Client: The target is an adipocyte-like fatty acid-binding protein from Mytilus, possibly one domain of it.
Target: MATDEMKSKFEGKWKLYKNDNIDAFFSDVGVNFLVRKMIAAGSPTQTITINDDSVKIDVDAGFRKREDVVKLNVEEDKTTENGEPGKMMATYEDGKIKFVQTPNDPKSTVTTMIREREGEELVLVMIRHKNPEIVAKRWFKRL
Starting binder: MTFKEIQKFFEENKEEFEELFEAAMAGNEEAAQELMRRVFEKDPAVGERLFSLATQSSAAEKGK

Structure prediction before any mutation:
Amino acid sequence: MATDEMKSKFEGKWKLYKNDNIDAFFSDVGVNFLVRKMIAAGSPTQTITINDDSVKIDVDAGFRKREDVVKLNVEEDKTTENGEPGKMMATYEDGKIKFVQTPNDPKSTVTTMIREREGEELVLVMIRHKNPEIVAKRWFKRL
Amino acid sequence: MTFKEIQKFFEENKEEFEELFEAAMAGNEEAAQELMRRVFEKDPAVGERLFSLATQSSAAEKGK
């Protein structure tokens, strides 16, 4: 039931085509200008596959591919995007897929990544709990 | 791998990457792809870190 809903909403092939506030978000992370511009210049494809107990995201950036499988409702050890050791908790709540990344270092901020549908598009919403007013978004169109 | 180490990597290799970076920022998608391919060839750890940041994904390896 929840799995069928997730499949309907999120399964498929999605191509990044638009960003909002990504520079401010990664500046707050501590990423330098060069790297922030490289992040903004990419247009990767994400292929999402939904199973009863996991979300698989296959990323294709052309020059390189990566498979990422995240268990639902199970806390896993997982390196954060900042390169810190941490935990990942993936849930499906309010019609949205949420990934909460909690660094092991309690001084570091928790980051929440939310995938939601907006019309025919998929939107990735990125929030740092330390500075939750800094919200970045990435829009993907269905291929 | 820290953001300071990534910055140092690009500073130490400025001559190699400068033209590709300029082309990529001007919208040349082939240049952007070639830039990242060369980063991975020269220093896989830097490449993996940048890829993770750019795609909101994690490498399979723990503790990197």
No lab has measured anything here: the structures are computed, and each effect is called from how a structure prediction model scores the interface.
The first step is F21W/Q33N. Helix 1's F21 packs on the target's L34 and M38, while helix 2's Q33 packs on its G62 and F63 and hydrogen-bonds to the backbone of A61 and F63. Following F21W/Q33N, how does the binder compare with the reference?

Consultant: It is predicted to bind worse, so the starting design stays the reference. W21 keeps both contacts and adds target K37, but N33 keeps only the packing on F63. Asparagine's shorter side chain probably costs those hydrogen bonds, though the two edits aren't separated.

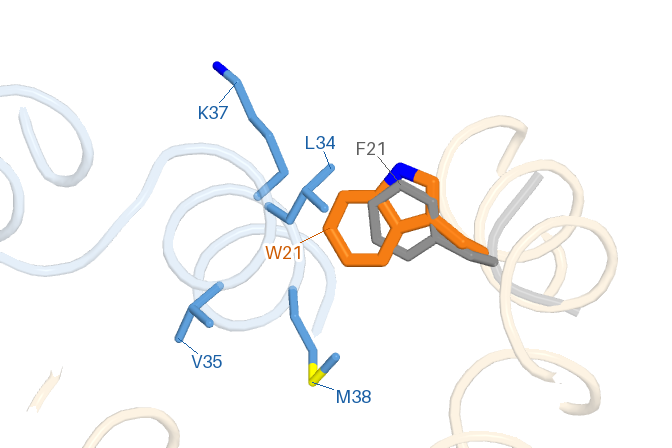
Close-up of F21W beside target residues L34, V35, K37 and M38, with the old side chain gray, the new one orange and the target blue. The close-ups each come from a single predicted structure, whose polar contacts are dashed; the description keeps to bonds found in a majority of the models.

Client: Next is S57T/K64Q, both in the loop after helix 3. S57 hydrogen-bonds to target R66 through both backbone and side chain; K64, at the chain's end, has no steady contact. If this variant were built, would it beat the reference?

Consultant: Probably not; the prediction has them about even, and the reference stands. T57 keeps both bonds to R66 and also packs on target D68, while T55 loses its packing on P44. Threonine still carries serine's hydroxyl, which likely explains why so little changes.

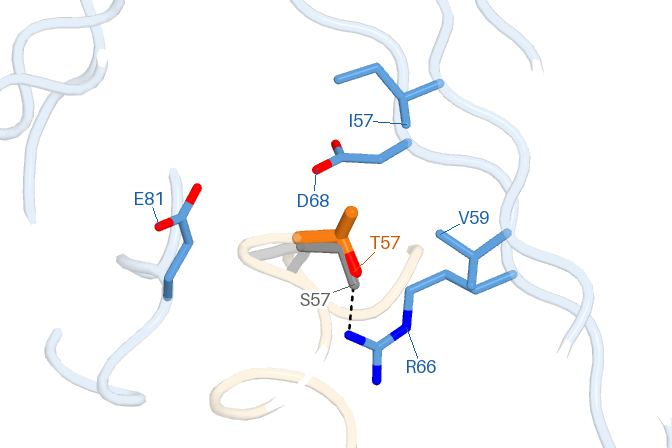
Close-up of S57T, with target residues I57, V59, R66, D68 and E81.

Client: Then E48Q/E61Q. E48, in helix 3, forms a salt bridge with target R64 and R66. E61, in the loop, touches nothing steadily. Better, worse or tie?

Consultant: Worse, by prediction, so the edit is dropped. The model doesn't settle on a placement for the variant, so there are no new contacts to read. Glutamine has no charge to offer the two arginines, which may be the cost.

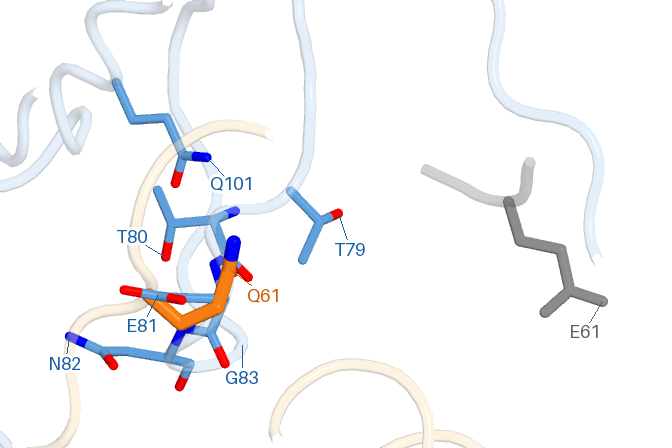
Close-up of E61Q, laid onto the earlier design's pose, with target residues T79, T80, E81, N82, G83 and Q101.

Client: A54Y is a single edit in helix 3. A54 packs on target I39, and its backbone hydrogen-bonds to R138. Is the edit affinity-enhancing, affinity-reducing or affinity-neutral?

Consultant: Affinity-reducing, as modelled; the reference is unchanged. Again the binding pose is too uncertain to give contacts. The likely problem is size: a tyrosine is far bulkier than the alanine it replaces.

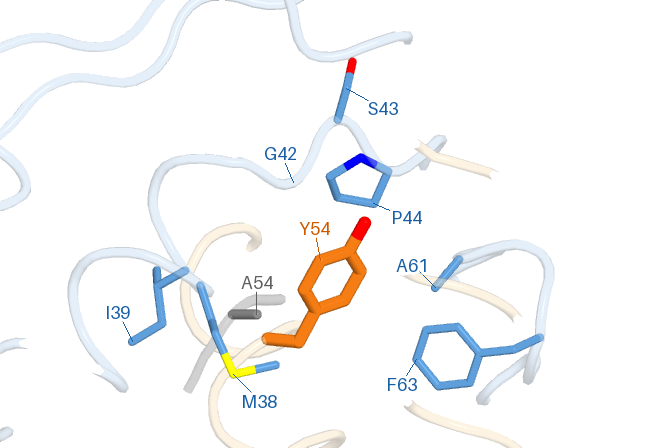
Close-up of A54Y, with target residues M38, I39, G42, S43, P44, A61 and F63.

Client: E48A/R49Q takes in two neighbours on helix 3. E48 has its salt bridge with target R64 and R66; R49 packs on N82 and G83 and hydrogen-bonds to the backbone of E81 and N82. Does binding rise?

Consultant: No, it is predicted to fall, and by a large margin. The reference holds. No reliable interface remains to inspect, but both edits remove a charge, and alanine can't form a salt bridge at all. Which edit does more harm isn't shown.

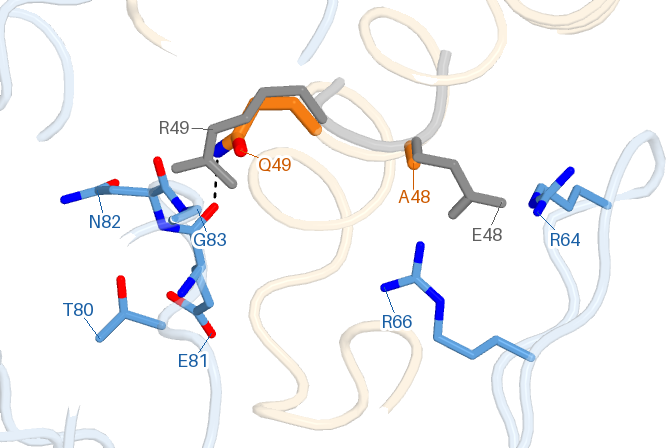
Close-up of R49Q and E48A, with target residues R64, R66, T80, E81, N82 and G83.

Client: L50A/K64R is next. L50, in helix 3, packs on target V35 and M38, and K64 still has no steady contact. Following this edit, how does the binder compare?

Consultant: It is expected to bind comparably, and isn't carried forward. A50 makes only glancing contact with V35 and M38, and R64 makes none. Elsewhere, F10 gains packing on target V35, L53 on V31, and E29 pairs with K15. Those gains may offset the smaller side chain.

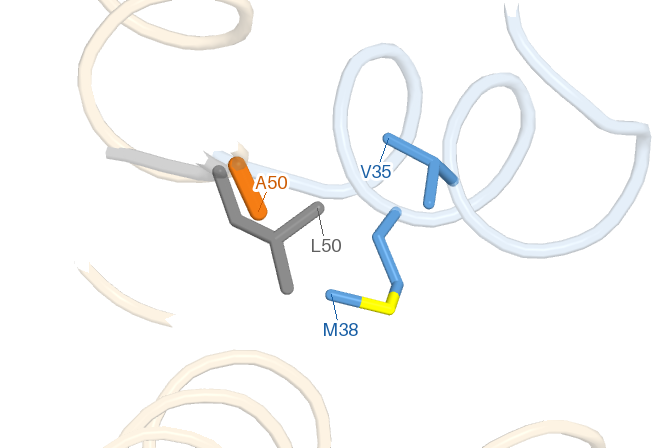
Close-up of L50A, with target residues V35 and M38.

Client: Now E48D/F51K. E48 is the salt-bridging residue, and F51, also in helix 3, packs on target V59, A61, F63, R64 and R66. Would this variant beat the reference?

Consultant: Most likely not; it is predicted to fall far short, and the reference remains. The model finds no dependable pose. Lysine swaps an aromatic ring for a positive charge close to two target arginines, a plausible cause, though E48D may contribute.

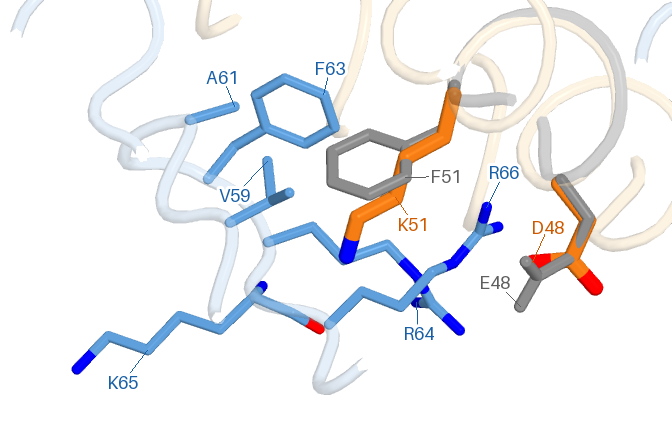
Close-up of F51K and E48D, laid onto the earlier design's pose, with target residues V59, A61, F63, R64, K65 and R66.

Client: L50F returns to the residue that packs on target V35 and M38, this time alone and with a larger side chain. Better, worse or tie?

Consultant: A predicted tie, so the leucine stays. F50 keeps both contacts and adds I39. Around it, F3 gains N82 but loses G30, M36 loses M38, and R49 loses a hydrogen bond to N82's backbone. The ring's extra contact seems to be paid for nearby.

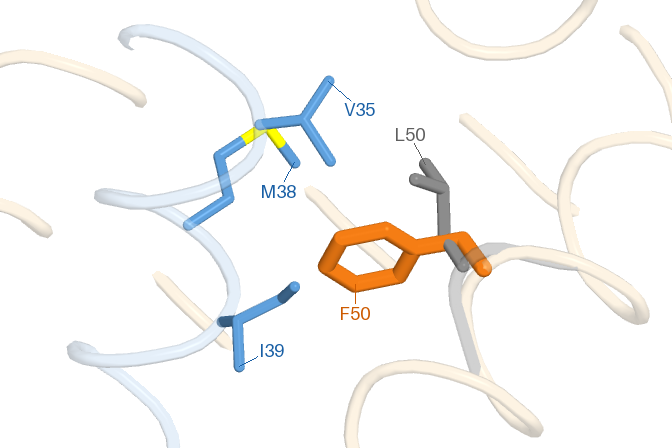
Close-up of L50F, with target residues V35, M38 and I39.

Client: F3A/Q7K is on helix 1. F3 packs on target V29, G30 and V31, and Q7 only grazes N32. How would you class it: enhancing, reducing or neutral?

Consultant: Affinity-neutral, according to the prediction; the reference is kept. A3 still packs on G30 and V31 but loses V29, while K7 now packs on N32. Lysine's longer side chain may make up for the lost ring, though the pair can't be split.

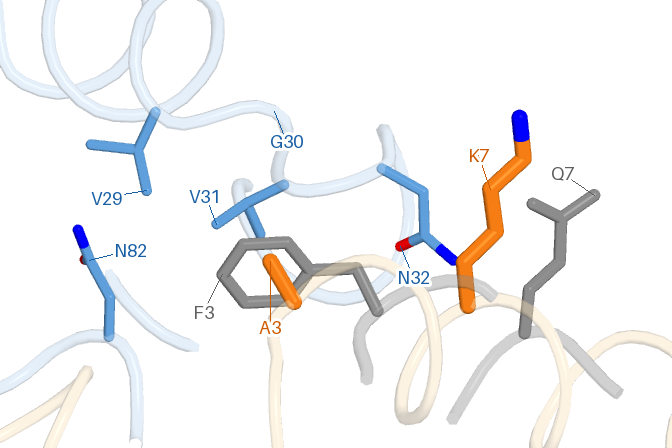
Close-up of F3A and Q7K, with target residues V29, G30, V31, N32 and N82.

Client: F40W/E48K joins helix 2 to helix 3. F40 packs on target F63 and R64; E48 salt-bridges R64 and R66. Does binding rise?

Consultant: No, the model has it falling, and the edit is set aside. The variant's pose can't be trusted for contacts. Lysine puts a positive charge where the target already has two, so repulsion is a fair guess. The tryptophan's share is unknown.

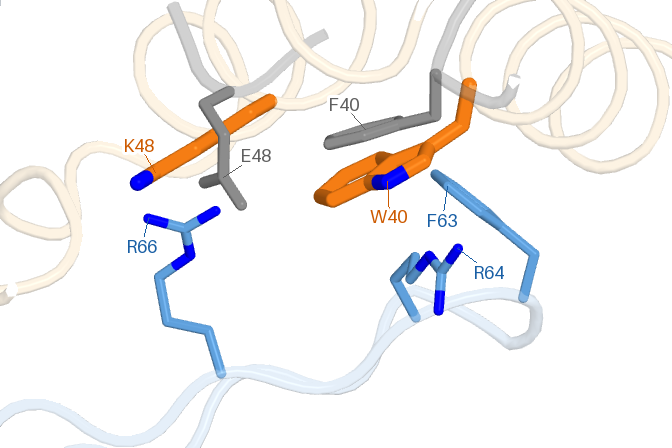
Close-up of F40W and E48K, with target residues F63, R64 and R66.

Client: In L50Y/A54W, both helix 3 residues become large aromatics. L50 packs on target V35 and M38; A54 packs on I39 and has its backbone bond to R138. How does the result compare with the reference?

Consultant: It is predicted to bind worse, so nothing changes in the reference. No clear set of contacts emerges. Bulk at 54 is the likelier fault, since A54Y alone also scores worse, but this pair doesn't prove it.

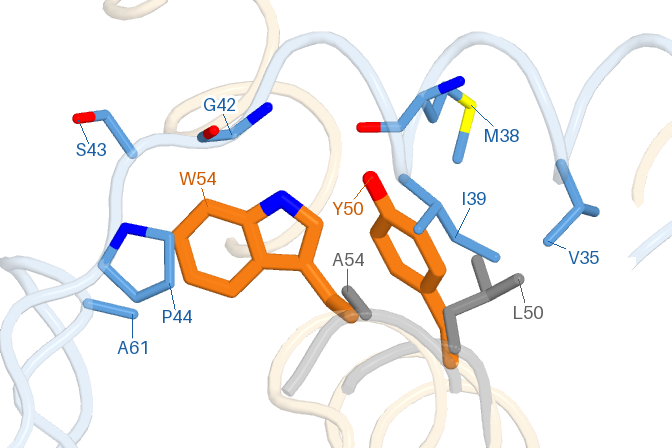
Close-up of A54W and L50Y, with target residues V35, M38, I39, G42, S43, P44 and A61.

Client: F40A/L53A goes the other way, trimming two side chains. F40 packs on target F63 and R64, and L53, in helix 3, packs on F26 and I39. Would this one win if built?

Consultant: Probably not; it is expected to fall short, and the reference stays put. A53 still packs on F26 and I39, but A40 has no steady contact. Losing the nonpolar surface at 40 is the visible cost, even with F3 and F10 gaining V35.

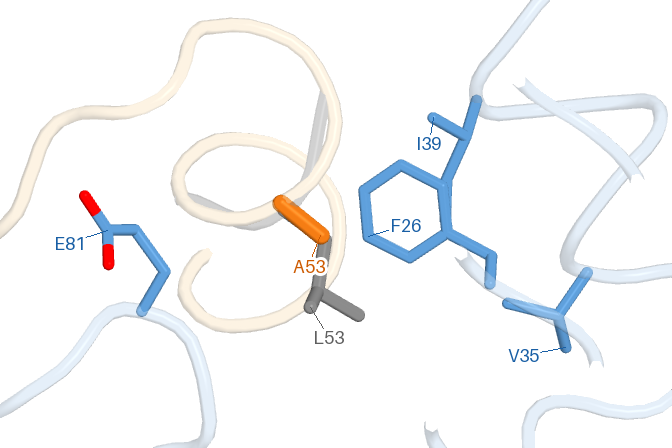
Close-up of L53A, with target residues F26, V35, I39 and E81.

Client: L35F is a single edit in helix 2, where L35 packs on target M38. Better, worse or tie?

Consultant: Better, by prediction, and L35F becomes the new reference. F35 packs on L34 as well as M38, and A24 now reaches M38 too. F10, M36 and L50 lose their M38 contacts, so it isn't all gain, but a larger nonpolar side chain appears to suit this greasy patch.

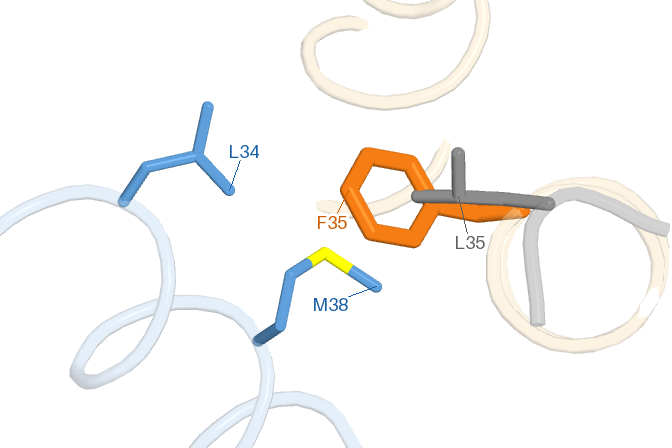
Close-up of L35F, with target residues L34 and M38.

Client: On that reference, R49T/E61V. R49 packs on target N82 and G83 and hydrogen-bonds to N82's backbone; E61 has no steady contact. Enhancing, reducing or neutral?

Consultant: Affinity-neutral, as computed, so L35F alone remains the reference. T49 only brushes E81 and N82, and V61 touches nothing steadily. The contacts don't explain why losing the arginine costs so little.

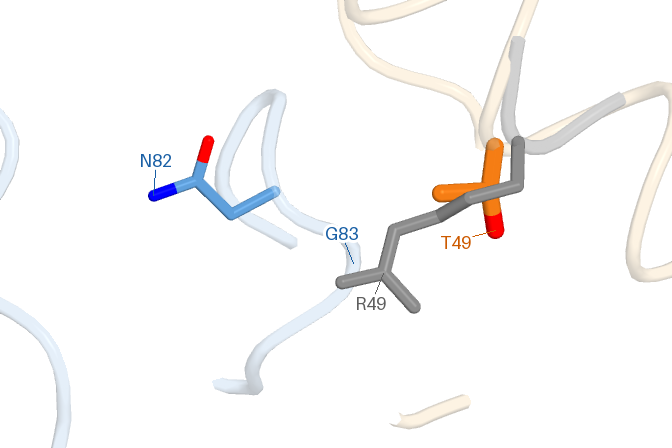
Close-up of R49T, with target residues N82 and G83.

Client: E29R/A32V is in helix 2. E29 lightly touches target K15 and S43, and A32 lightly touches M38. Does binding rise?

Consultant: Yes, it is predicted to rise, and both edits join the reference. V32 now packs properly on M38, while R29 only skims S43. Valine's extra nonpolar surface beside a methionine is a likely help, but E29R's part can't be told apart.

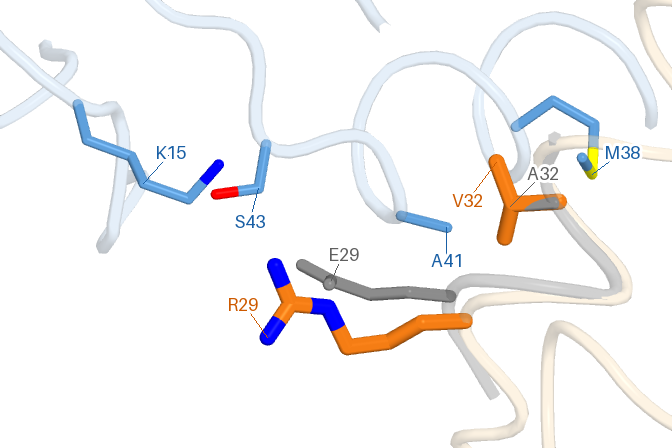
Close-up of A32V and E29R, with target residues K15, M38, A41 and S43.

Client: M36R/A59F follows. M36, in helix 2, packs on target F63; A59, in the loop, barely meets R66. How does this compare with the reference?

Consultant: It is predicted to bind far worse, so the reference is untouched. R36 hydrogen-bonds to M38's backbone but gives up F63. F59 does gain contacts, packing on R66 and T79. Trading a nonpolar side chain for a charged one at 36 is the probable fault, though the edits came together.

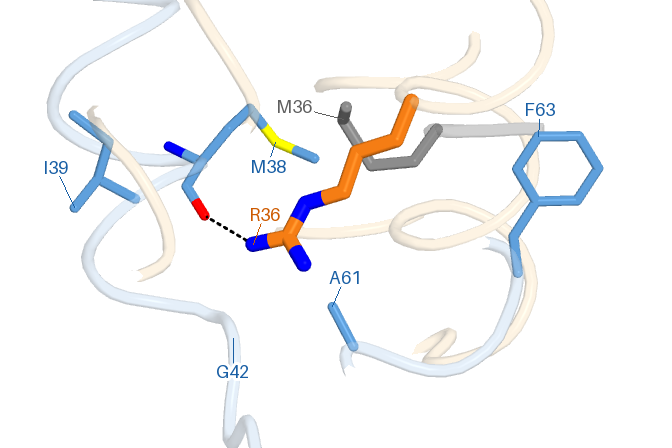
Close-up of M36R, with target residues M38, I39, G42, A61 and F63.

Client: Q33I/F40M, again in helix 2. Q33 hydrogen-bonds to the backbone of target A61 and F63, and F40 packs on F63 and R64. Would it beat the reference?

Consultant: Most likely, yes, on the model's reckoning, and the reference now includes both. I33 gives up the hydrogen bonds and packs on G62 and F63; M40 keeps F63 and R64. A nonpolar side chain against F63 may outweigh the lost bonds, but neither edit is tested alone.

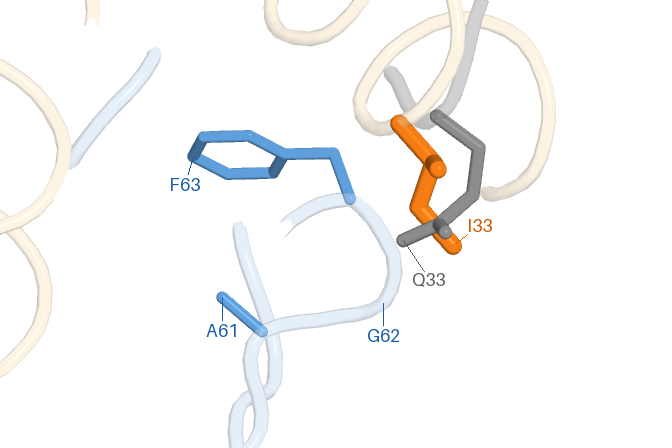
Close-up of Q33I, with target residues A61, G62 and F63.

Client: Finally, M40Y/A54I. M40 packs on target F63 and R64, and A54 has its backbone bond to R138. Better, worse or tie?

Consultant: Worse, in the prediction, and the reference stays. Y40 keeps its packing and adds a hydrogen bond to R64; I54 keeps the R138 bond and packs on I39. Q56, however, loses M113 and its bond to R138. The local gains don't explain the drop; crowding at 54 is one possibility.

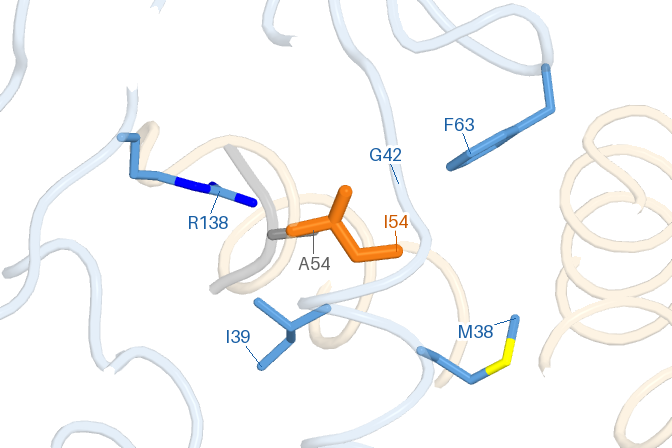
Close-up of A54I, with target residues M38, I39, G42, F63 and R138.

Client: So which design ends up best?

Consultant: The one carrying L35F, E29R/A32V and Q33I/F40M, predicted to bind far better than the start.
Final binder: MTFKEIQKFFEENKEEFEELFEAAMAGNREAVIEFMRRVMEKDPAVGERLFSLATQSSAAEKGK

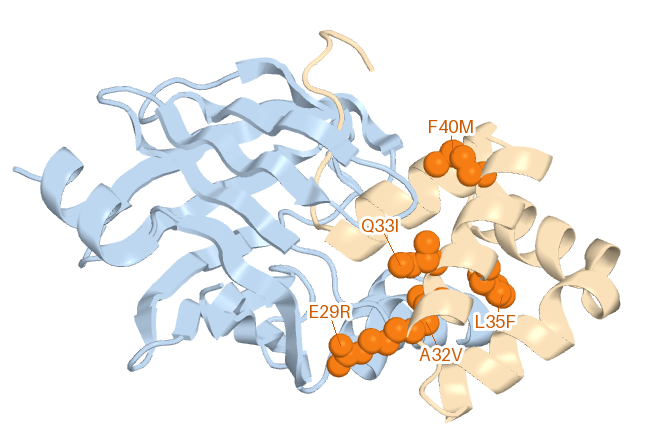
The whole final complex, target pale blue and binder pale orange, with the side chains that differ from the start as orange spheres.

Client: What does this target want from a binder?

Consultant: The predictions favor nonpolar side chains from helices 1 and 2 over the target's L34, V35 and M38. Phenylalanine at 35 is the clearest case, being tested alone; valine at 32 looks helpful but arrives with E29R. Against F63, they favor nonpolar residues at 33, 36 and 40, with isoleucine and methionine the best pair seen at 33 and 40. Avoid a charge at 36 and a bare alanine at 40, though both were tried only alongside other edits.

On helix 3, keep glutamate at 48 to face R64 and R66: every edit there is in a losing pair, even the aspartate that keeps the charge. Keep F51 beside it, since its one replacement, by lysine, loses badly in such a pair. Keep 54 small: tyrosine fails alone, and tryptophan and isoleucine fail in company. Position 50 is forgiving, with alanine and phenylalanine both predicted about even, and R49 seems replaceable by threonine. In the loop, a hydroxyl at 57, from serine or threonine, keeps the bonds to R66.